Q: The target is a histidine kinase from Ancrocorticia populi, possibly just one domain of it: MFASWDECLAHVKETFESDDSSSIHARLRLEAGPAMVWNGKSTADPEYTVVHIASPIAPADKTDLLHLAAASEDLPLGALRIMNETVHLHQALPFAGLEAERLDQAIRLAVTEAHALMREI

The starting minibinder is: GKKPYTLEELLNLKNSEVEKELFSISKAFKKEYKKTGDEKYKELGDFAEFFANLYAGSLNEKDIIILSPSQLKKIDKLLKYFEKLINQ

A: Every structure and every effect on binding here is computed by a prediction model, not measured.

Q: Does the binder mutant with S16Q, F50Y and N53W hold the target more tightly or more loosely than the starting template?

A: More loosely, by prediction. On the binder's third helix, W53 gives up asparagine's hydrogen bond to target Y48 and lies against target V50 and P94. Y50 replaces a nonpolar contact with target G78 by a hydrogen bond to its backbone, while position 16 still only grazes target T43. Losing the Y48 bond may be the cost, but the swaps are not separated.

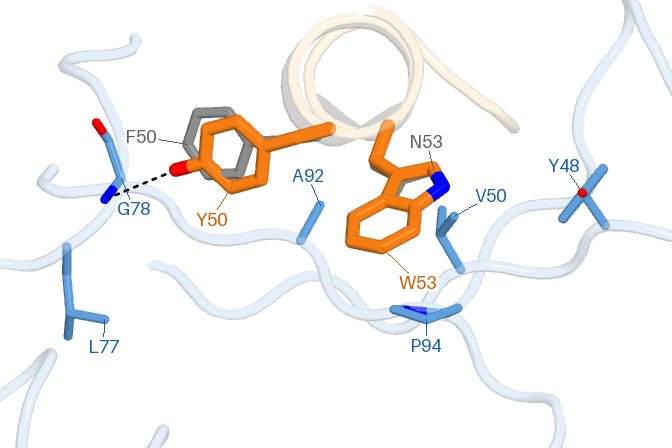
Binder swaps N53W and F50Y near target Y48, V50, G78 and P94, with old side chains gray, new ones orange and target residues blue. These views use one predicted model apiece and draw its polar contacts as dashes; the description keeps to bonds found in a majority of the models.

Q: Do S26F, I64K and L67K improve on the template?

A: No, predicted binding is on a par. Binder position 64 pairs with target I82 through the backbone, like neighbouring strands in a sheet, and lysine keeps that pairing. F26 finds no lasting partner, and K67 only brushes target A69.

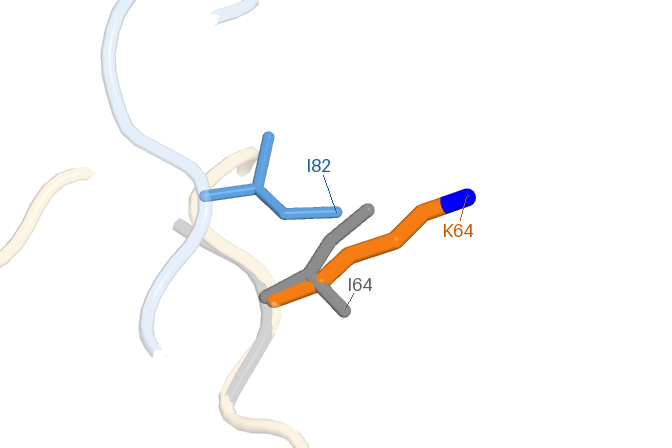
Binder swap I64K beside target I82.

Q: Give me a call on E19L, K20R and I66V: keep, cut or indifferent?

A: Cut; predicted binding worsens greatly. E19, on the binder's second helix, hydrogen-bonds to S42 and T43 in a target loop, which leucine's side chain cannot do. R20 largely loses contact with target A44. The shorter V66 keeps its backbone bond to target L80 but no longer reaches target L65. Any of these losses could contribute.

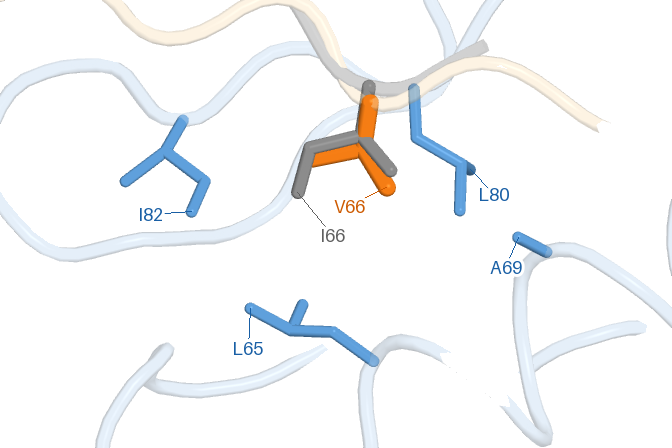
Binder swap I66V among target L65, A69, L80 and I82.

Q: How do F23M, N60M and P69K alter recognition of the target?

A: Modelled recognition worsens. The binder's F23 ring rests against target A44 and Y48, whereas flexible methionine keeps only Y48. K69 makes a backbone hydrogen bond to target E73 but loses proline's fit against target A70 and E73. M60 has no stable contact. Poorer packing is a plausible cause.

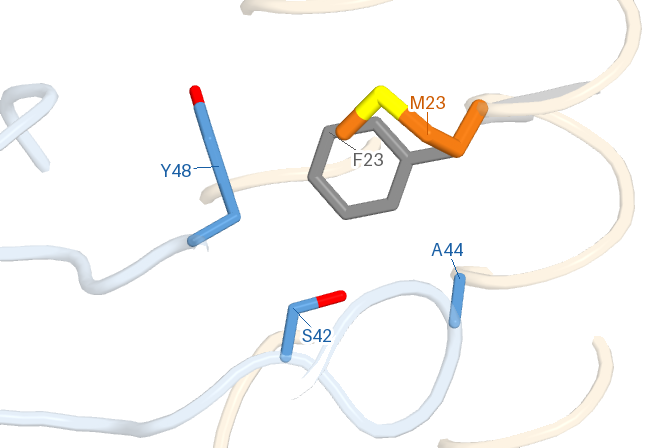
Binder swap F23M near target S42, A44 and Y48.

Q: With N53Q and L59N, does the binder become less sticky?

A: No, it is predicted to be about equally sticky. Glutamine is a slightly longer amide than asparagine, and it preserves both the hydrogen bond to target Y48 and the contact with target V50. Binder loop position 59 stays clear of the target either way.

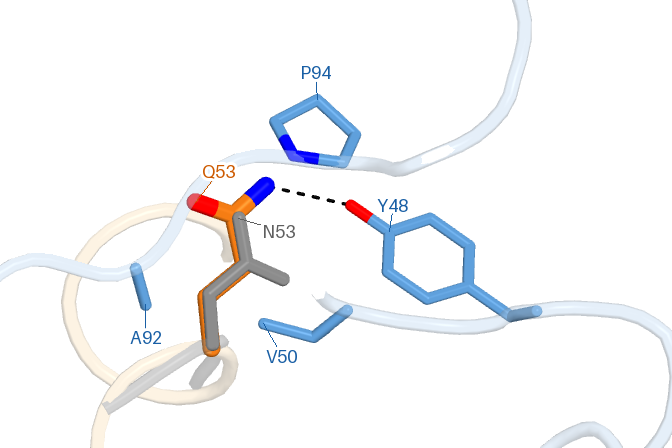
Binder swap N53Q near target Y48, V50, A92 and P94.

Q: What happens if we go with L54M and I64L?

A: Computed binding gets much weaker. M54, on the binder's third helix, retains leucine's contacts with target G78, H90 and R81 and adds A79. L64 still pairs with target I82. Binder F50 slips off target G78, but the contacts hardly explain so large a drop.

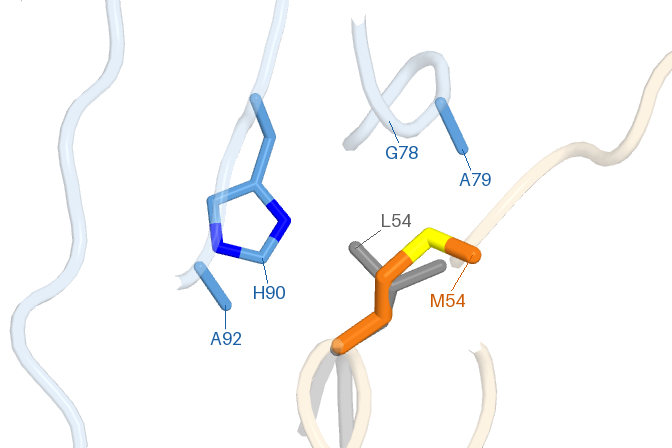
Binder swap L54M near target G78, A79, H90 and A92.

Q: Is the mutant with E19L, I64V and I65M tighter or looser than the template?

A: Far looser, the model predicts. Leucine again forfeits the hydrogen bonds to target S42 and T43. On the binder's strand, V64 and M65 keep their contacts with target I82 and R81. Elsewhere, binder L54 loses its backbone bond to target R81, and binder A56 leaves target V50. The recurring E19L suggests that the target loop needs a polar partner.

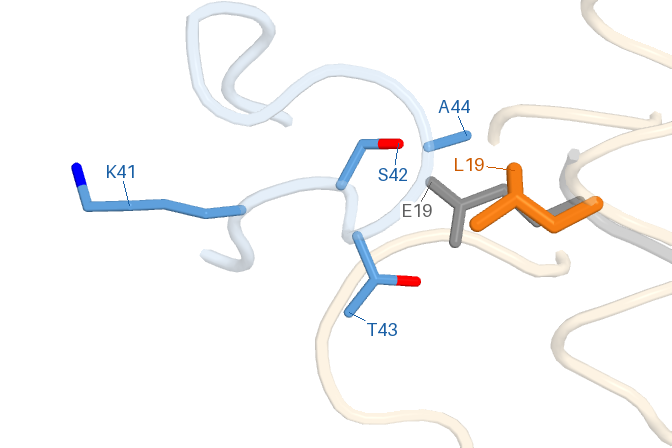
Binder swap E19L beside target K41, S42, T43 and A44.

Q: Is binding any better with L54M, I64V and L67N?

A: No, it is expected to decline. M54 again adds target A79 while binder F50 loses target G78, hinting that the longer side chain unsettles its neighbour. V64 keeps its pairing with target I82, and position 67 remains only lightly engaged.

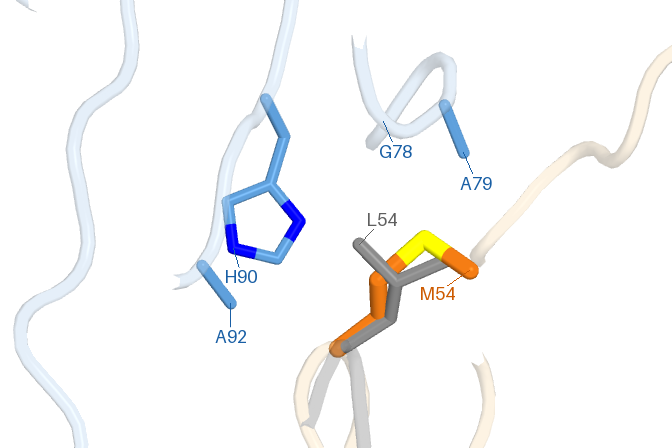
Binder swap L54M amid target G78, A79, H90 and A92.

Q: Keep or cut E19R and I66K?

A: Cut; predicted binding is far worse. The model cannot place this mutant reliably, so its contacts are unknown. Arginine reverses the charge facing target S42 and T43, and lysine puts a charge where isoleucine nestled among target L65, L80 and I82. Either could be disruptive.

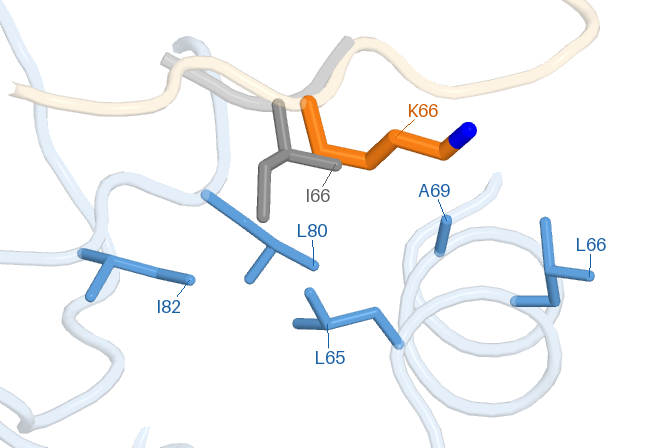
Binder swap I66K with target L65, L66, A69, L80 and I82.

Q: What do E19D and D63L do to recognition?

A: It worsens sharply in the prediction. The shorter D19 still bonds to target T43 but misses S42. In the binder's loop, L63 cannot form aspartate's salt bridge with target R81, and it loses target M83 too. Binder L54's backbone bond to target R81 also goes, so the damage may lie at either site.

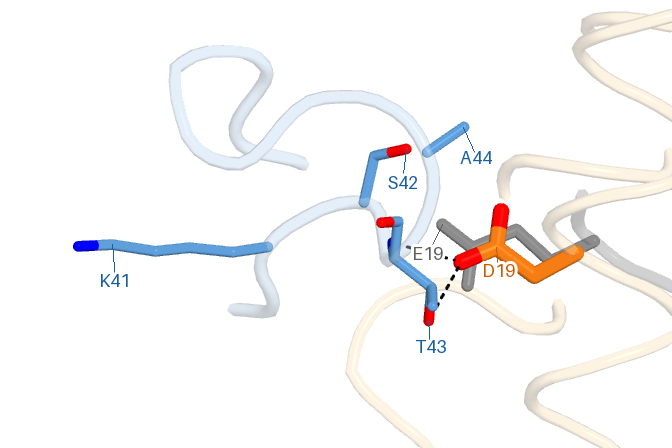
Binder swap E19D next to target K41, S42, T43 and A44.

Q: Do S26W and A56I make the binder less sticky?

A: No, stickier, according to the model. S26, on the binder's second helix, had no lasting contact, but tryptophan reaches target Y48. In the binder's loop, A56 touched target V50 and made a backbone bond to target H52. Isoleucine keeps both and spreads onto target G40, K41, S42 and Y48. The larger side chains probably fill unused space, though the credit cannot be divided. This mutant becomes the template.

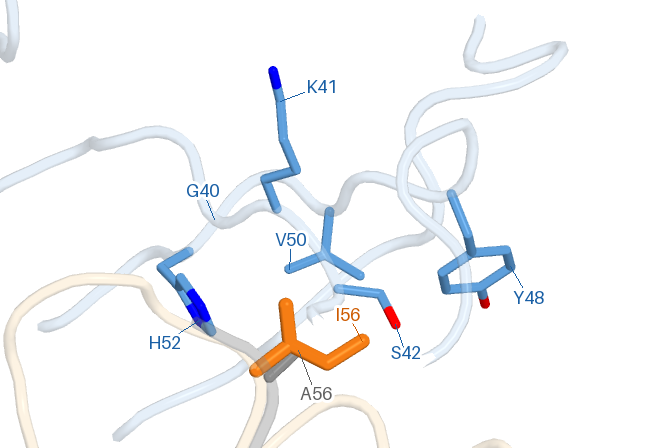
Binder swap A56I among target G40, K41, S42, Y48, V50 and H52.

Q: What happens with E19D, F23Y and S70A on that template?

A: Predicted binding gets weaker. This time D19 only skims target T43. A70, on the binder's fourth helix, loses serine's hydrogen bonds to target E73, and binder S68 loses its bond there too. Y23 keeps the ring contacts and adds a hydrogen bond to target D45, apparently too little to compensate.

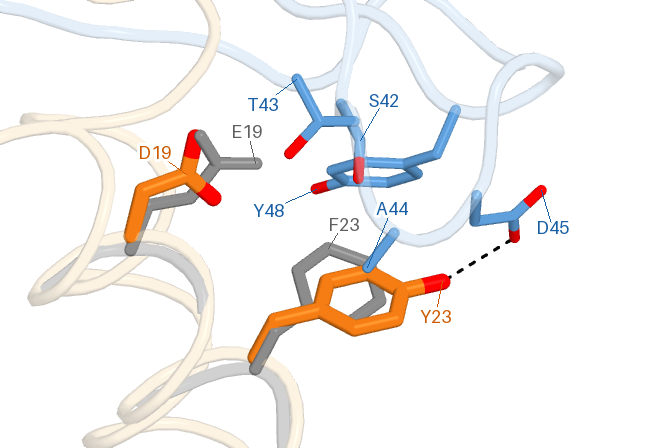
Binder swaps F23Y and E19D near target S42, T43, A44, D45 and Y48.

Q: Tighter or looser with E19K, N53D and G57P?

A: Much looser, as modelled. K19 loses the bonds to target S42 and T43, although D53 retains asparagine's contacts with target Y48 and V50. Proline restricts the binder's loop at 57, which loses its faint touch on target G40 and K41, and binder W26 comes off target Y48. The charge reversal and the stiffer loop are both suspects.

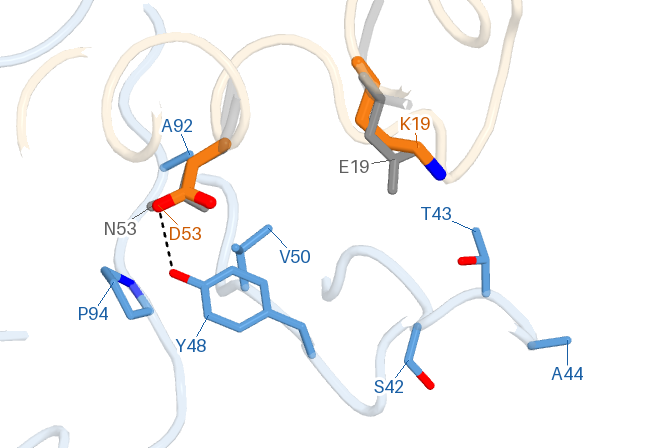
Binder swaps N53D and E19K near target S42, T43, A44, Y48 and V50.

Q: Does the mutant with F23W, I56T and N60D bind better?

A: No, the prediction is about level. W23 still covers target A44 and Y48, and D60 stays out of contact. T56 keeps target S42, V50 and H52 but lets go of G40, K41 and Y48. Binder residues 26, 49 and 53 also lose interactions with target Y48. The contacts do not explain why this costs so little. The template stays.

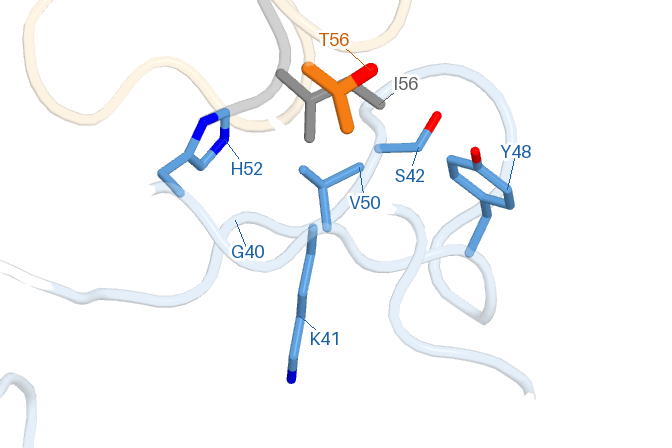
Binder swap I56T among target G40, K41, S42, Y48, V50 and H52.

Q: Your call on E19Q, L54Q and S70T?

A: Cut; computed binding falls steeply. Q19 bonds to target S42 and T43 but loses the charge and the bond to T43's backbone. Q54 trades leucine's nonpolar contacts with target G78 and H90 for hydrogen bonds to H90 and the A79 backbone, which may not repay the cost of burying an amide. T70 preserves the bonds to target E73.

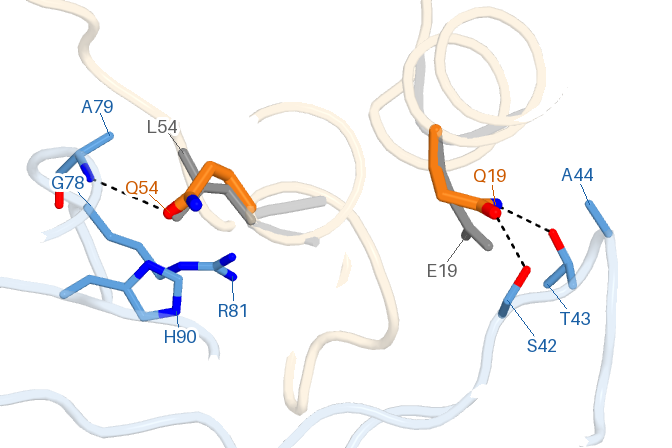
Binder swaps L54Q and E19Q with target S42, T43, G78, A79, R81 and H90.

Q: How does recognition respond to S16E and S58N?

A: It is essentially unchanged in the model. E16, on the binder's second helix, sits more fully against target T43, while loop position 58 has no persistent contact before or after. Neither swap is carried forward.

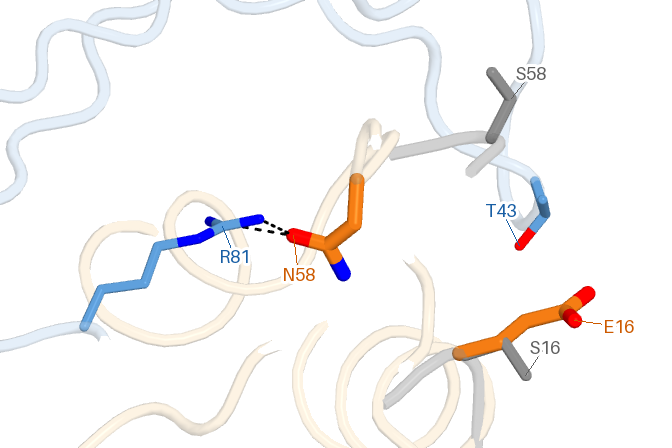
Binder swaps S58N and S16E with target T43 and R81, the old binder overlaid on the new pose.

Q: Is the binder less sticky with L54M, D63N and I65F?

A: Yes, less sticky, by prediction. Neutral N63 loses the salt bridge to target R81 and the contact with target M83. M54 shifts from target G78 toward A79 and Q91 and loses its backbone bond to target R81. F65 still lies against that arginine, but the weaker hold on it probably matters.

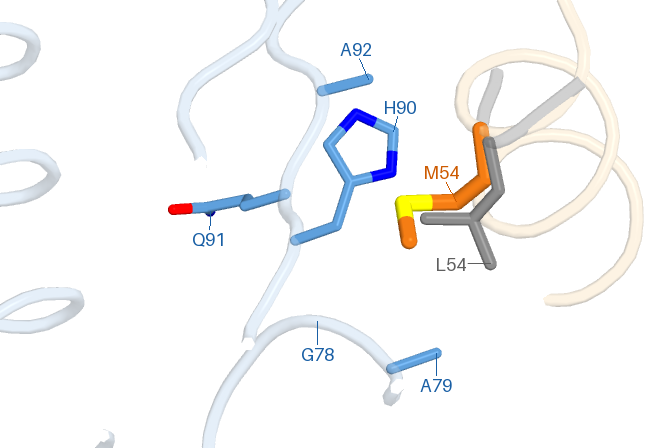
Binder swap L54M near target G78, A79, H90, Q91 and A92.

Q: What happens if we take E49Q, I64K and L67F?

A: Predicted binding improves, and this mutant becomes the template. In a binder loop, F67 settles against target A79, which leucine only grazed. Q49 keeps the hydrogen bond to target Y48 without a charge, and K64 keeps its backbone pairing with target I82 while losing the side-chain contact. Binder L54 gains target Q91, though binder E19, I56 and I66 lose target S42, G40 and L65, respectively. The new ring is a plausible contributor, but no mutant isolates it.

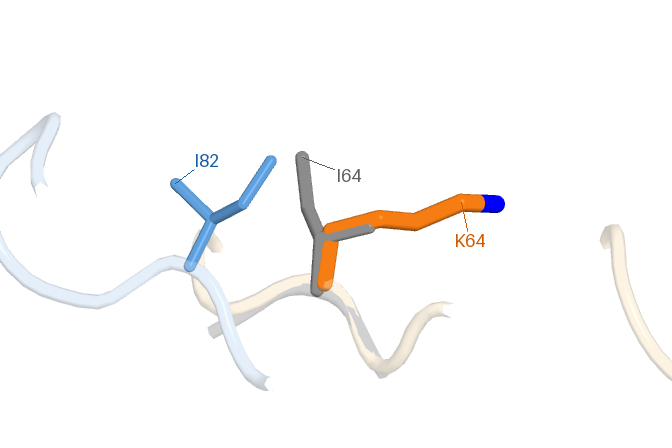
Binder swap I64K alongside target I82.

Q: Which design comes out best overall?

A: That last mutant, which carries S26W, E49Q, A56I, I64K and L67F and has a confidently predicted interface: GKKPYTLEELLNLKNSEVEKELFSIWKAFKKEYKKTGDEKYKELGDFAQFFANLYIGSLNEKDKIIFSPSQLKKIDKLLKYFEKLINQ

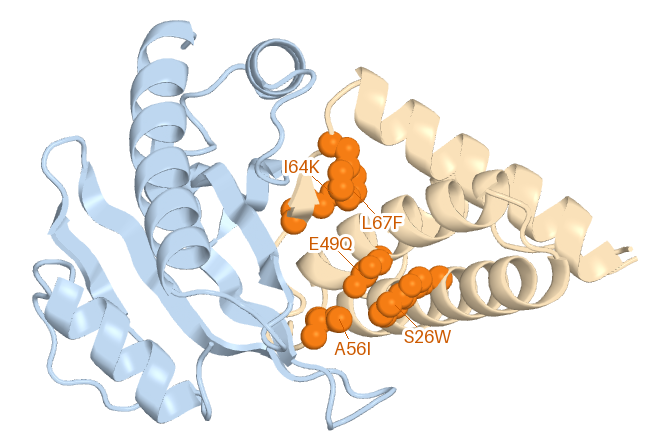
The final complex, with the target pale blue, the binder pale orange and side chains that differ from the start as orange spheres.

Q: What does this target want from a binder?

A: The predictions favor a short binder strand whose backbone pairs with target L80 and I82. Position 64 there tolerates lysine, while 66 appears to suit isoleucine. They also favor binder D63 for the salt bridge to target R81, leucine at 54 against target H90, and glutamate at 19 for target T43.

Around target Y48, the favored binder has aromatic rings at 23 and 26, an amide at 53, a hydrogen-bonding partner at 49, and isoleucine or perhaps threonine at 56. At the other end, it sets F67 against target A79 and a hydroxyl at 70 toward target E73.

The predictions argue against replacing binder E19, L54, D63 or I66. Every mutant that does so fares worse, even with similar side chains, although each carries other swaps too, so the blame remains an inference.